# A minibinder against a CinA C-terminal domain

A tyrosine on a helix of the target offered a broad aromatic face to an approaching protein. The target was a CinA C-terminal domain-containing protein from the Terrabacteria group, and the site ran from that tyrosine across an acidic helical surface to a stretch of strand. The binder was a helical minibinder of 92 residues. All structures and effects on binding described here were computed, and none was measured.

Target sequence: MKRVVDRLCKLKKTIATMESCTGGGVANEITNIPGASEAIRFSAVTYSNEYKIKMGVPASTIDQYSVYSMETAIDMSHAISKFADSDYGIGVTGKFCKKDPANPEGRDDLVYINIYDRENQKDYGIEVHSEVTTRRKNKAKVIAAITSHLLEIVK

Starting binder: SKREAVLRRLEPYPLSEEQKRLFARAYLYYIDRTAAEHGEPSEEFKELVFRSGVRRVIERGAETDAELHAAVQEAGEEARREVARRRGARGQ

A model of the two together, with the target as the first chain:
């Protein structure tokens, strides 16, 4: 994550995250880097469908595609980039190998991630297979995948 | 339904049933978002996105939701350029 934050600061670009299953872990890893306040000014943990909608995810996306979907991750990333006026937005939604009776659709073992480059209006989707392990370890796996992809995107 | 119509159009293509399902989702999401942001796209644009999108899925062997969305998004970028080229060629 250090190299990502250093590049963002050098480019004078900002990033924001709308996180669900990672619980703010992506933003936490960014803020661990000295100087990160220049790169990240706002992120949201939208742990319910209601608050995803309040933060700008269209209700129709959740209704048509499920909250656990690539489409919802894309809309989360767009919504947070718009809200925070950031150059990059990250949306994270999915399941850590556990059923959700309130939202039974979607894969039980997938986390959907989108990285949105607002200037270029480009989406970079990522799917991470969660494992039967602790939630902490699954969050770390997701954060590692996001970091790896950000190193390819932020230049 | 729109999804059923797209799935029927996909029948002759050498795609798995899962690829067809994922393509239909990505295609309709892309067209709906495009319509919301820029107004209803032309039938010409929709056709170009469909054909270029299917071609990209086949050539890449795209199999995941993320890969299907990437193929459709790139097809949309190509379609936008092609429509612009055609309008320039007509002197409009």
């Amino acid at each position: 994550m250090k190299r990502v934050v250093d590049r963002l600061c050098k480019l004078k670009k900002t990033i924001a995250t709308m996180e669900s299953c990672t619980g703010g872990g992506v933003a936490n890893e960014i803020t661990n880097i000295p100087g990160a306040s220049e790169a990240i000014r706002f992120s949201a943990v939208t742990y319910s469908n209601e608050y995803k909608i309040k933060m700008g995810v269209p209700a129709s996306t959740i209704d048509q595609y499920s909250v656990y979907s690539m489409e919802t991750a894309i809309d989360m990333s767009h919504a947070i980039s718009k809200f925070a006026d950031s150059d990059y937005g990250i949306g994270v939604t999915g399941k850590f190998c556990k059923k959700d009776p309130a939202n039974p659709e979607g894969r039980d073992d997938l986390v959907y991630i989108n990285i949105y480059d607002r200037e270029n209006q480009k989406d970079y989707g990522i799917e991470v297979h969660s494992e039967v392990t602790t939630r902490r370890k699954n969050k770390a796996k997701v954060i590692a995948a996001i970091t790896s992809h950000l190193l390819e995107i932020v230049k | 339904s729109k999804r059923e119509a797209v799935l029927r159009r996909l029948e002759p293509y050498p795609l798995s049933e899962e690829q067809k399902r994922l393509f239909a989702r990505a295609y309709l999401y892309y067209i709906d978002r495009t319509a919301a942001e820029h107004g209803e796209p032309s039938e010409e644009f929709k056709e170009l996105v469909f054909r270029s999108g299917v071609r990209r899925v086949i050539e890449r062997g795209a199999e995941t939701d993320a890969e299907l969305h990437a193929a459709v998004q790139e097809a949309g970028e190509e379609a936008r350029r092609e429509v612009a080229r055609r309008r320039g060629a007509r002197g409009q």

From the binder's second helix, R25, Y29 and R33 faced the target's Y65, E71, I74 and D75. From its fourth, D65 and A66 met the target's E127, H69 lay against the target's M70, E71 and I74, and Q73 and E74 reached the target's D123 and K122, respectively. Each variant was made from the incumbent, the best design up to that point, and compared with it.

## 1. Y29->I

The binder's Y29 lay against the target's Y65, E71, I74 and D75, with a hydrogen bond to D75 and a backbone hydrogen bond involving Y65. The predicted outcome of Y29->I was a large loss of binding. The variant could not be placed reliably on the target, and the starting design remained the incumbent. Isoleucine has neither a flat ring nor a polar group, and this partly acidic patch probably needed one or both.

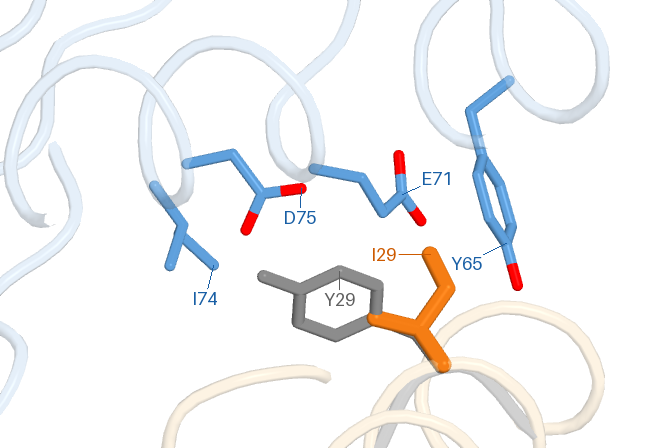
Y29->I overlaid on the earlier pose near target Y65, E71, I74 and D75, with the old side chain gray, the new one orange and target residues blue. These views use one predicted model apiece and draw its polar contacts as dashes; only those that persist from model to model count as bonds in the text.

## 2. E77->I

The binder's E77, on the fourth helix, only grazed the target's K122. The E77->I mutant was expected to bind more avidly than the incumbent, and took its place. I77 made no lasting contact with the target, but the binder's R25 now rested against target E71 and its Q73 against target K122. The benefit may have been indirect, through these neighbors or through one less negative charge near a largely acidic site.

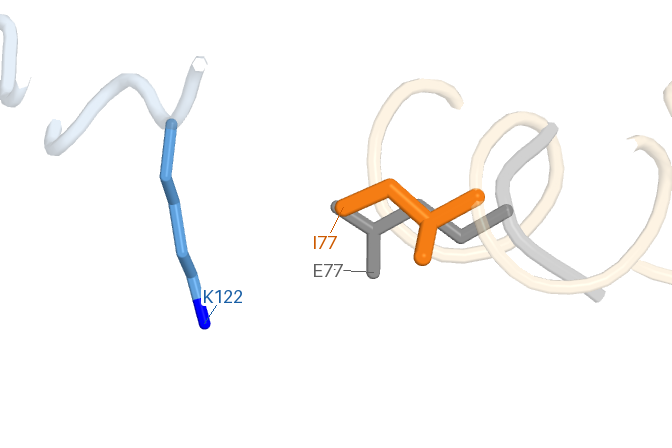
E77->I beside target K122.

## 3. D65->S

The binder's D65 touched the target's M70 and made a backbone hydrogen bond with E127, but its carboxylate sat close to those of target E71 and E127. Carrying D65->S, the binder was predicted to bind better, and it became the incumbent. Serine gave up the M70 contact and kept the backbone bond. Relief of charge repulsion was the likely reason, apparently outweighing the lost packing.

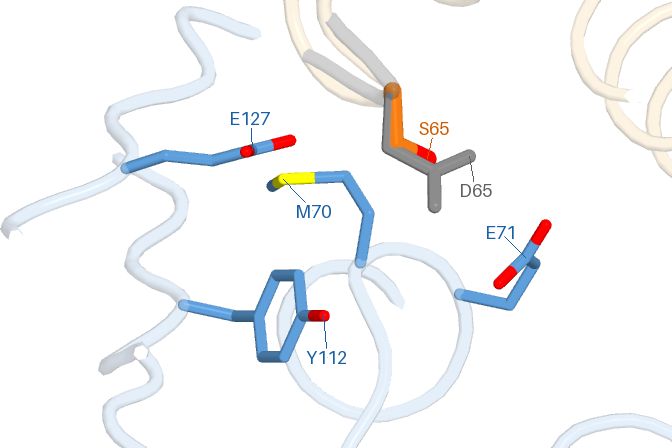
D65->S among target M70, E71, Y112 and E127.

## 4. R25->Q

The binder's R25 leaned on the target's Y65 and E71, hydrogen-bonding to the backbone of the first and forming a salt bridge with the second. With R25->Q, the modelled complex was about as tight as before, and the incumbent stayed. Glutamine touched both residues and hydrogen-bonded to E71, although the bond to the Y65 backbone disappeared, as did one from binder Q73 to the side chain of target D123. A positive charge therefore seemed dispensable at position 25.

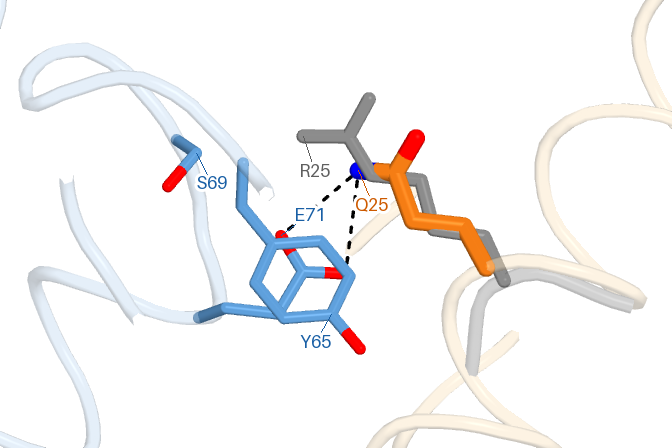
R25->Q near target Y65, S69 and E71.

## 5. Q73->R

The binder's Q73 rested on the target's K122 and D123 and hydrogen-bonded to both the backbone and the side chain of D123. Q73->R probably impaired binding, according to the prediction, and was not kept. Arginine formed a salt bridge with D123 and a hydrogen bond to the backbone of target Q121, while binder R33 gained a bond to target T61. However, the K122 contact and the original bonds to D123 were gone. The new charge pair apparently did not repay the loss of glutamine's fit to the strand.

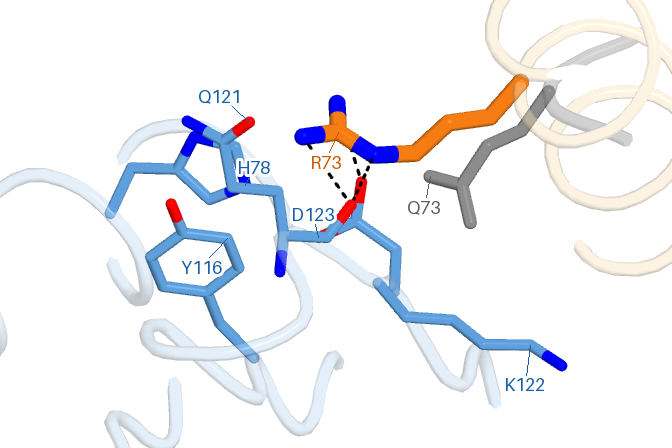
Q73->R near target H78, Y116, Q121, K122 and D123.

## 6. Q73->H

The next replacement put histidine in place of the same binder glutamine, with its contacts to target K122 and D123. Relative to the incumbent, the computed affinity was lowered, so glutamine stayed. Histidine touched K122 but left D123, bonding instead to the backbone of target Q121. Arginine had made the same switch of backbone partner, which suggested that the bond to the D123 backbone was worth preserving.

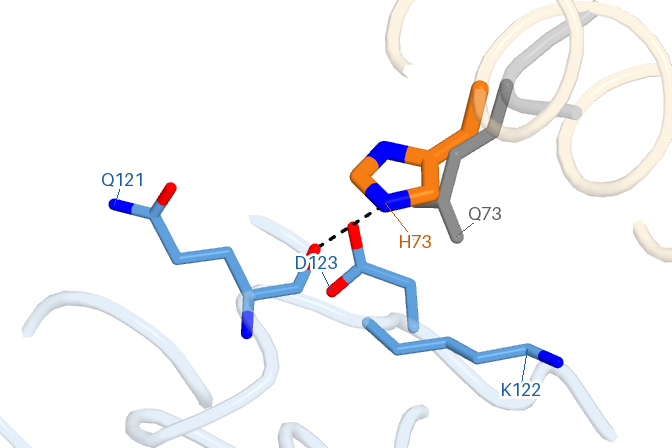
Q73->H beside target Q121, K122 and D123.

## 7. R25->M, T64->A and S65->D

In the binder, R25 engaged the target's Y65 and E71, the loop residue T64 brushed target E127, and S65 made a backbone hydrogen bond with E127. The predicted outcome of replacing all three was a large loss of binding. No dependable binding mode emerged, and the variant was dropped. Aspartate presumably restored the repulsion at position 65, and methionine could not hydrogen-bond as arginine had. Yet earlier designs had docked with D65, so that replacement alone was an incomplete explanation.

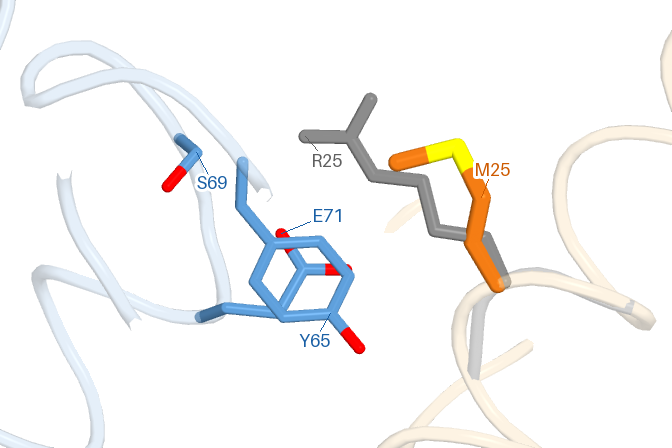
R25->M overlaid on the earlier pose near target Y65, S69 and E71.

## 8. R25->E, L28->Q and R33->M

These replacements all fell on the binder's second helix. R25 paired with target E71, L28 skimmed target Y65, and R33 formed a salt bridge with target D75 while touching and hydrogen-bonding to H78. The triple mutant was expected to bind far less avidly than the incumbent, which was retained. Its position on the target was left uncertain. Removing two positive charges and adding a negative one opposite an acidic helix was a plausible cause, though no single replacement could be blamed.

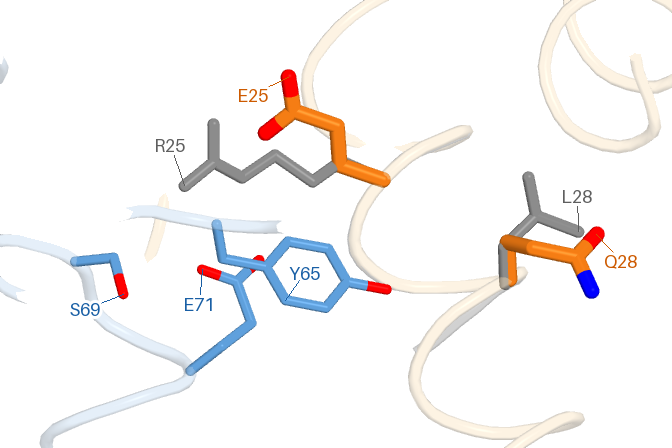
R25->E and L28->Q overlaid on the earlier pose near target Y65, S69 and E71.

## 9. R25->H, Y29->H and E74->D

The binder's R25 still engaged target Y65 and E71, and its Y29 spanned target Y65, E71, I74 and D75, hydrogen-bonding to D75. Its E74 by now had no persistent partner. Carrying all three replacements, the binder was predicted to bind better and became the incumbent.

H25 kept only the packing against Y65. H29 reproduced tyrosine's contacts, including the bond to D75, and made a backbone hydrogen bond with Y65, while binder D74 stayed out of contact. Elsewhere, binder R3 gained a bond to the backbone of target Q64, and binder Q73 lost its bond to the side chain of target D123. The credit could not be divided, but histidine, unlike isoleucine, preserved a flat ring able to donate a hydrogen bond at position 29.

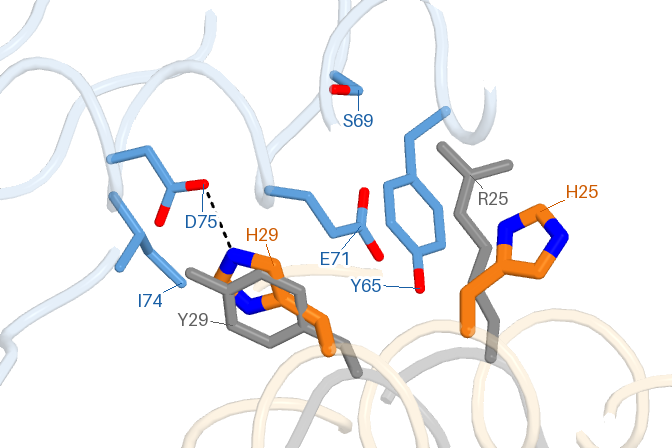
Y29->H and R25->H among target Y65, S69, E71, I74 and D75.

## 10. R3->K

R3, on the binder's first helix, hydrogen-bonded to the backbone of target Q64. With R3->K, the modelled binder held the target about as tightly as the incumbent did, and arginine was kept. Lysine found no stable partner, so this peripheral bond appeared to contribute little.

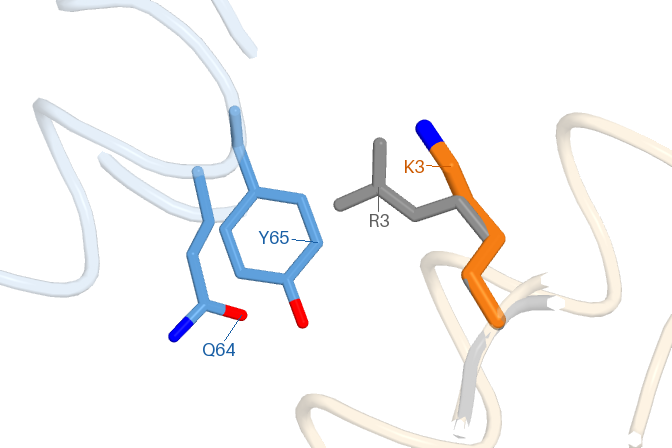
R3->K near target Q64 and Y65.

## 11. A66->I

The binder's A66 sat against the target's G125, I126 and E127 and made a backbone hydrogen bond with E127. By the prediction, A66->I probably impaired binding severely, and it was discarded. Isoleucine touched the same residues, but binder positions 65 and 66 both lost their backbone bonds with E127. A new bond from binder H29 to the backbone of target E71 did not compensate. The branched side chain likely held the helix too far from the strand for the main chain to bond.

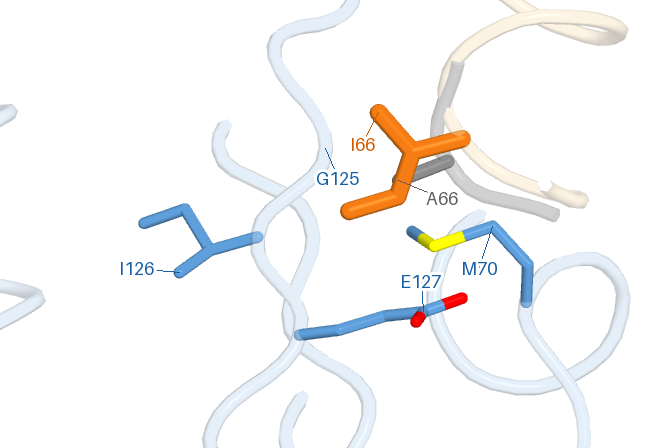
A66->I against target M70, G125, I126 and E127.

## 12. H38->M

H38, on the binder's second helix, made only glancing contact with target Q121. After H38->M, the computed affinity was neither raised nor lowered appreciably, and the incumbent stood. Methionine made no consistent contact, as might be expected at the rim of the site.

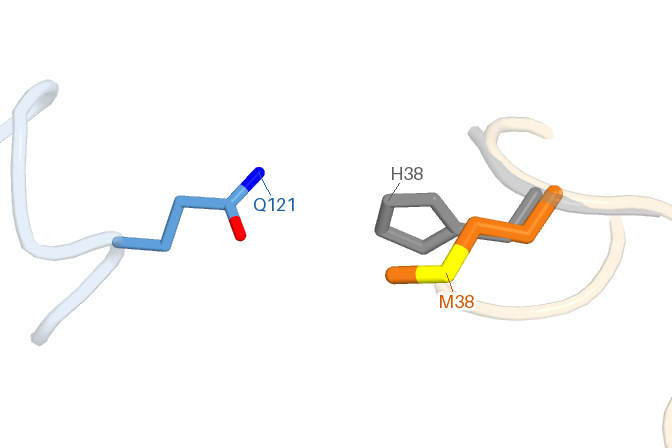
H38->M near target Q121.

## 13. H29->Q, D32->W and Q73->L

The binder's H29 covered target Y65, E71, I74 and D75, and its D32 lightly touched target Q64 and Y65. Its Q73 lay on target K122 and D123, bonded to the D123 backbone. The predicted outcome was a large loss of binding, and none of the replacements was kept. The variant had no well-defined placement on the target. Position 29 had lost its ring, position 73 its hydrogen-bonding amide, and position 32 had gained considerable bulk. Any of these could have contributed.

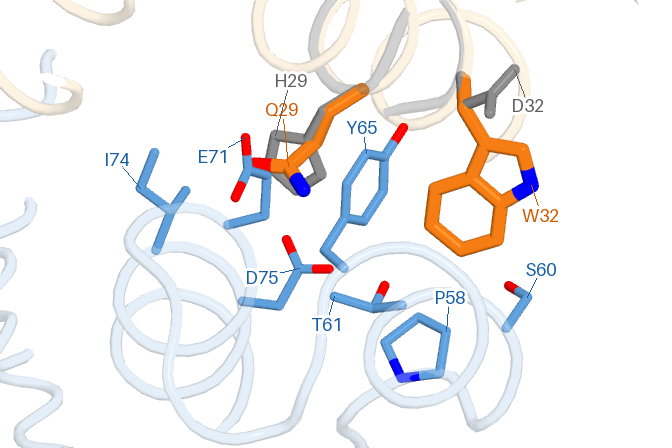
H29->Q and D32->W overlaid on the earlier pose near target T61, Y65, E71, I74 and D75.

## 14. L28->D

The binder's L28 lay just within reach of target Y65. The L28->D mutant was expected to bind much as the incumbent did, and did not displace it. Aspartate made similarly faint contact, and the bond from binder R3 to target Q64 lapsed. Position 28 seemed too marginal for even a negative charge to matter.

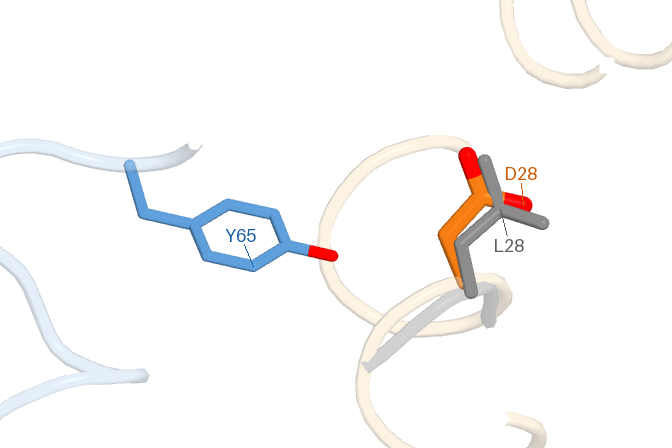
L28->D beside target Y65.

## 15. R33->E

In the incumbent, the binder's R33 touched and hydrogen-bonded to target H78, and its salt bridge was now with target D123. Carrying R33->E, the binder was predicted to bind far worse, so arginine stayed. No credible docked arrangement was found. The reversal probably turned attraction into repulsion near target D75 and D123, in keeping with the earlier variant that removed this arginine along with other residues.

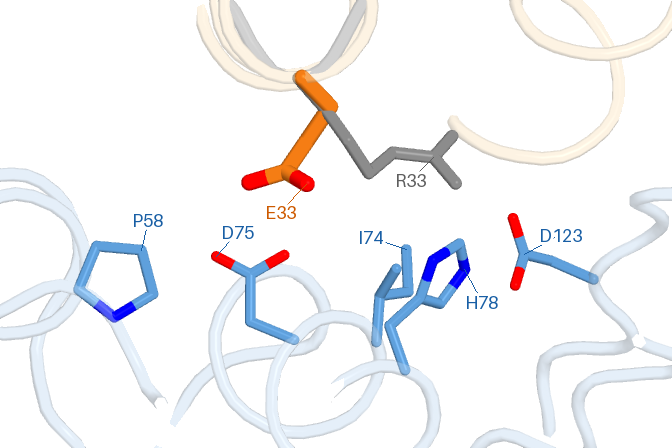
R33->E overlaid on the earlier pose near target I74, D75, H78 and D123.

## 16. R3->Q

This replacement returned to the binder's R3 and its hydrogen bond to the backbone of target Q64. With R3->Q, modelled binding was essentially unchanged, and the incumbent remained. Like lysine, glutamine made no enduring contact, suggesting that neither the bond nor the charge mattered much here.

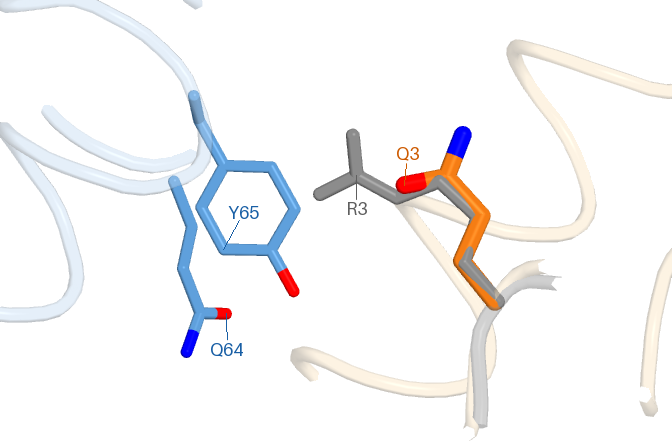
R3->Q near target Q64 and Y65.

## The resulting design and the site's preferences

The best design overall was variant 9, which carried R25->H, Y29->H, D65->S, E74->D and E77->I. It was predicted to bind far better than the starting design, with a confidently modelled interface.

Final binder: SKREAVLRRLEPYPLSEEQKRLFAHAYLHYIDRTAAEHGEPSEEFKELVFRSGVRRVIERGAETSAELHAAVQDAGIEARREVARRRGARGQ

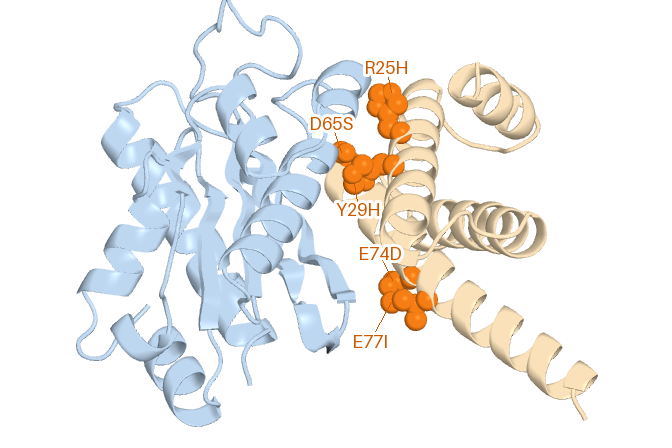
The whole final complex, with the target pale blue, the binder pale orange and side chains that differ from the start as orange spheres.

Along the binder's second helix, the predictions favored a hydrogen-bonding ring at position 29, histidine or tyrosine, lying across target Y65, E71, I74 and D75. They favored arginine at 33, within reach of target H78 and a carboxylate. Position 25, beside target Y65, accepted arginine, glutamine or, in combination, histidine.

Along the fourth helix, they favored a small neutral residue at 65 and alanine at 66, allowing backbone bonds with target E127, and glutamine at 73, bonded to the backbone of target D123. Binder H69 contacted target M70, E71 and I74 but was never varied. Isoleucine was preferred to glutamate at 77 despite making no steady contact, while positions 3, 28 and 38 were indifferent to the single replacements tried.

The predictions argued against acidic side chains at binder positions 33 and 65, an aliphatic residue at 29, added bulk at 66, and arginine or histidine at 73.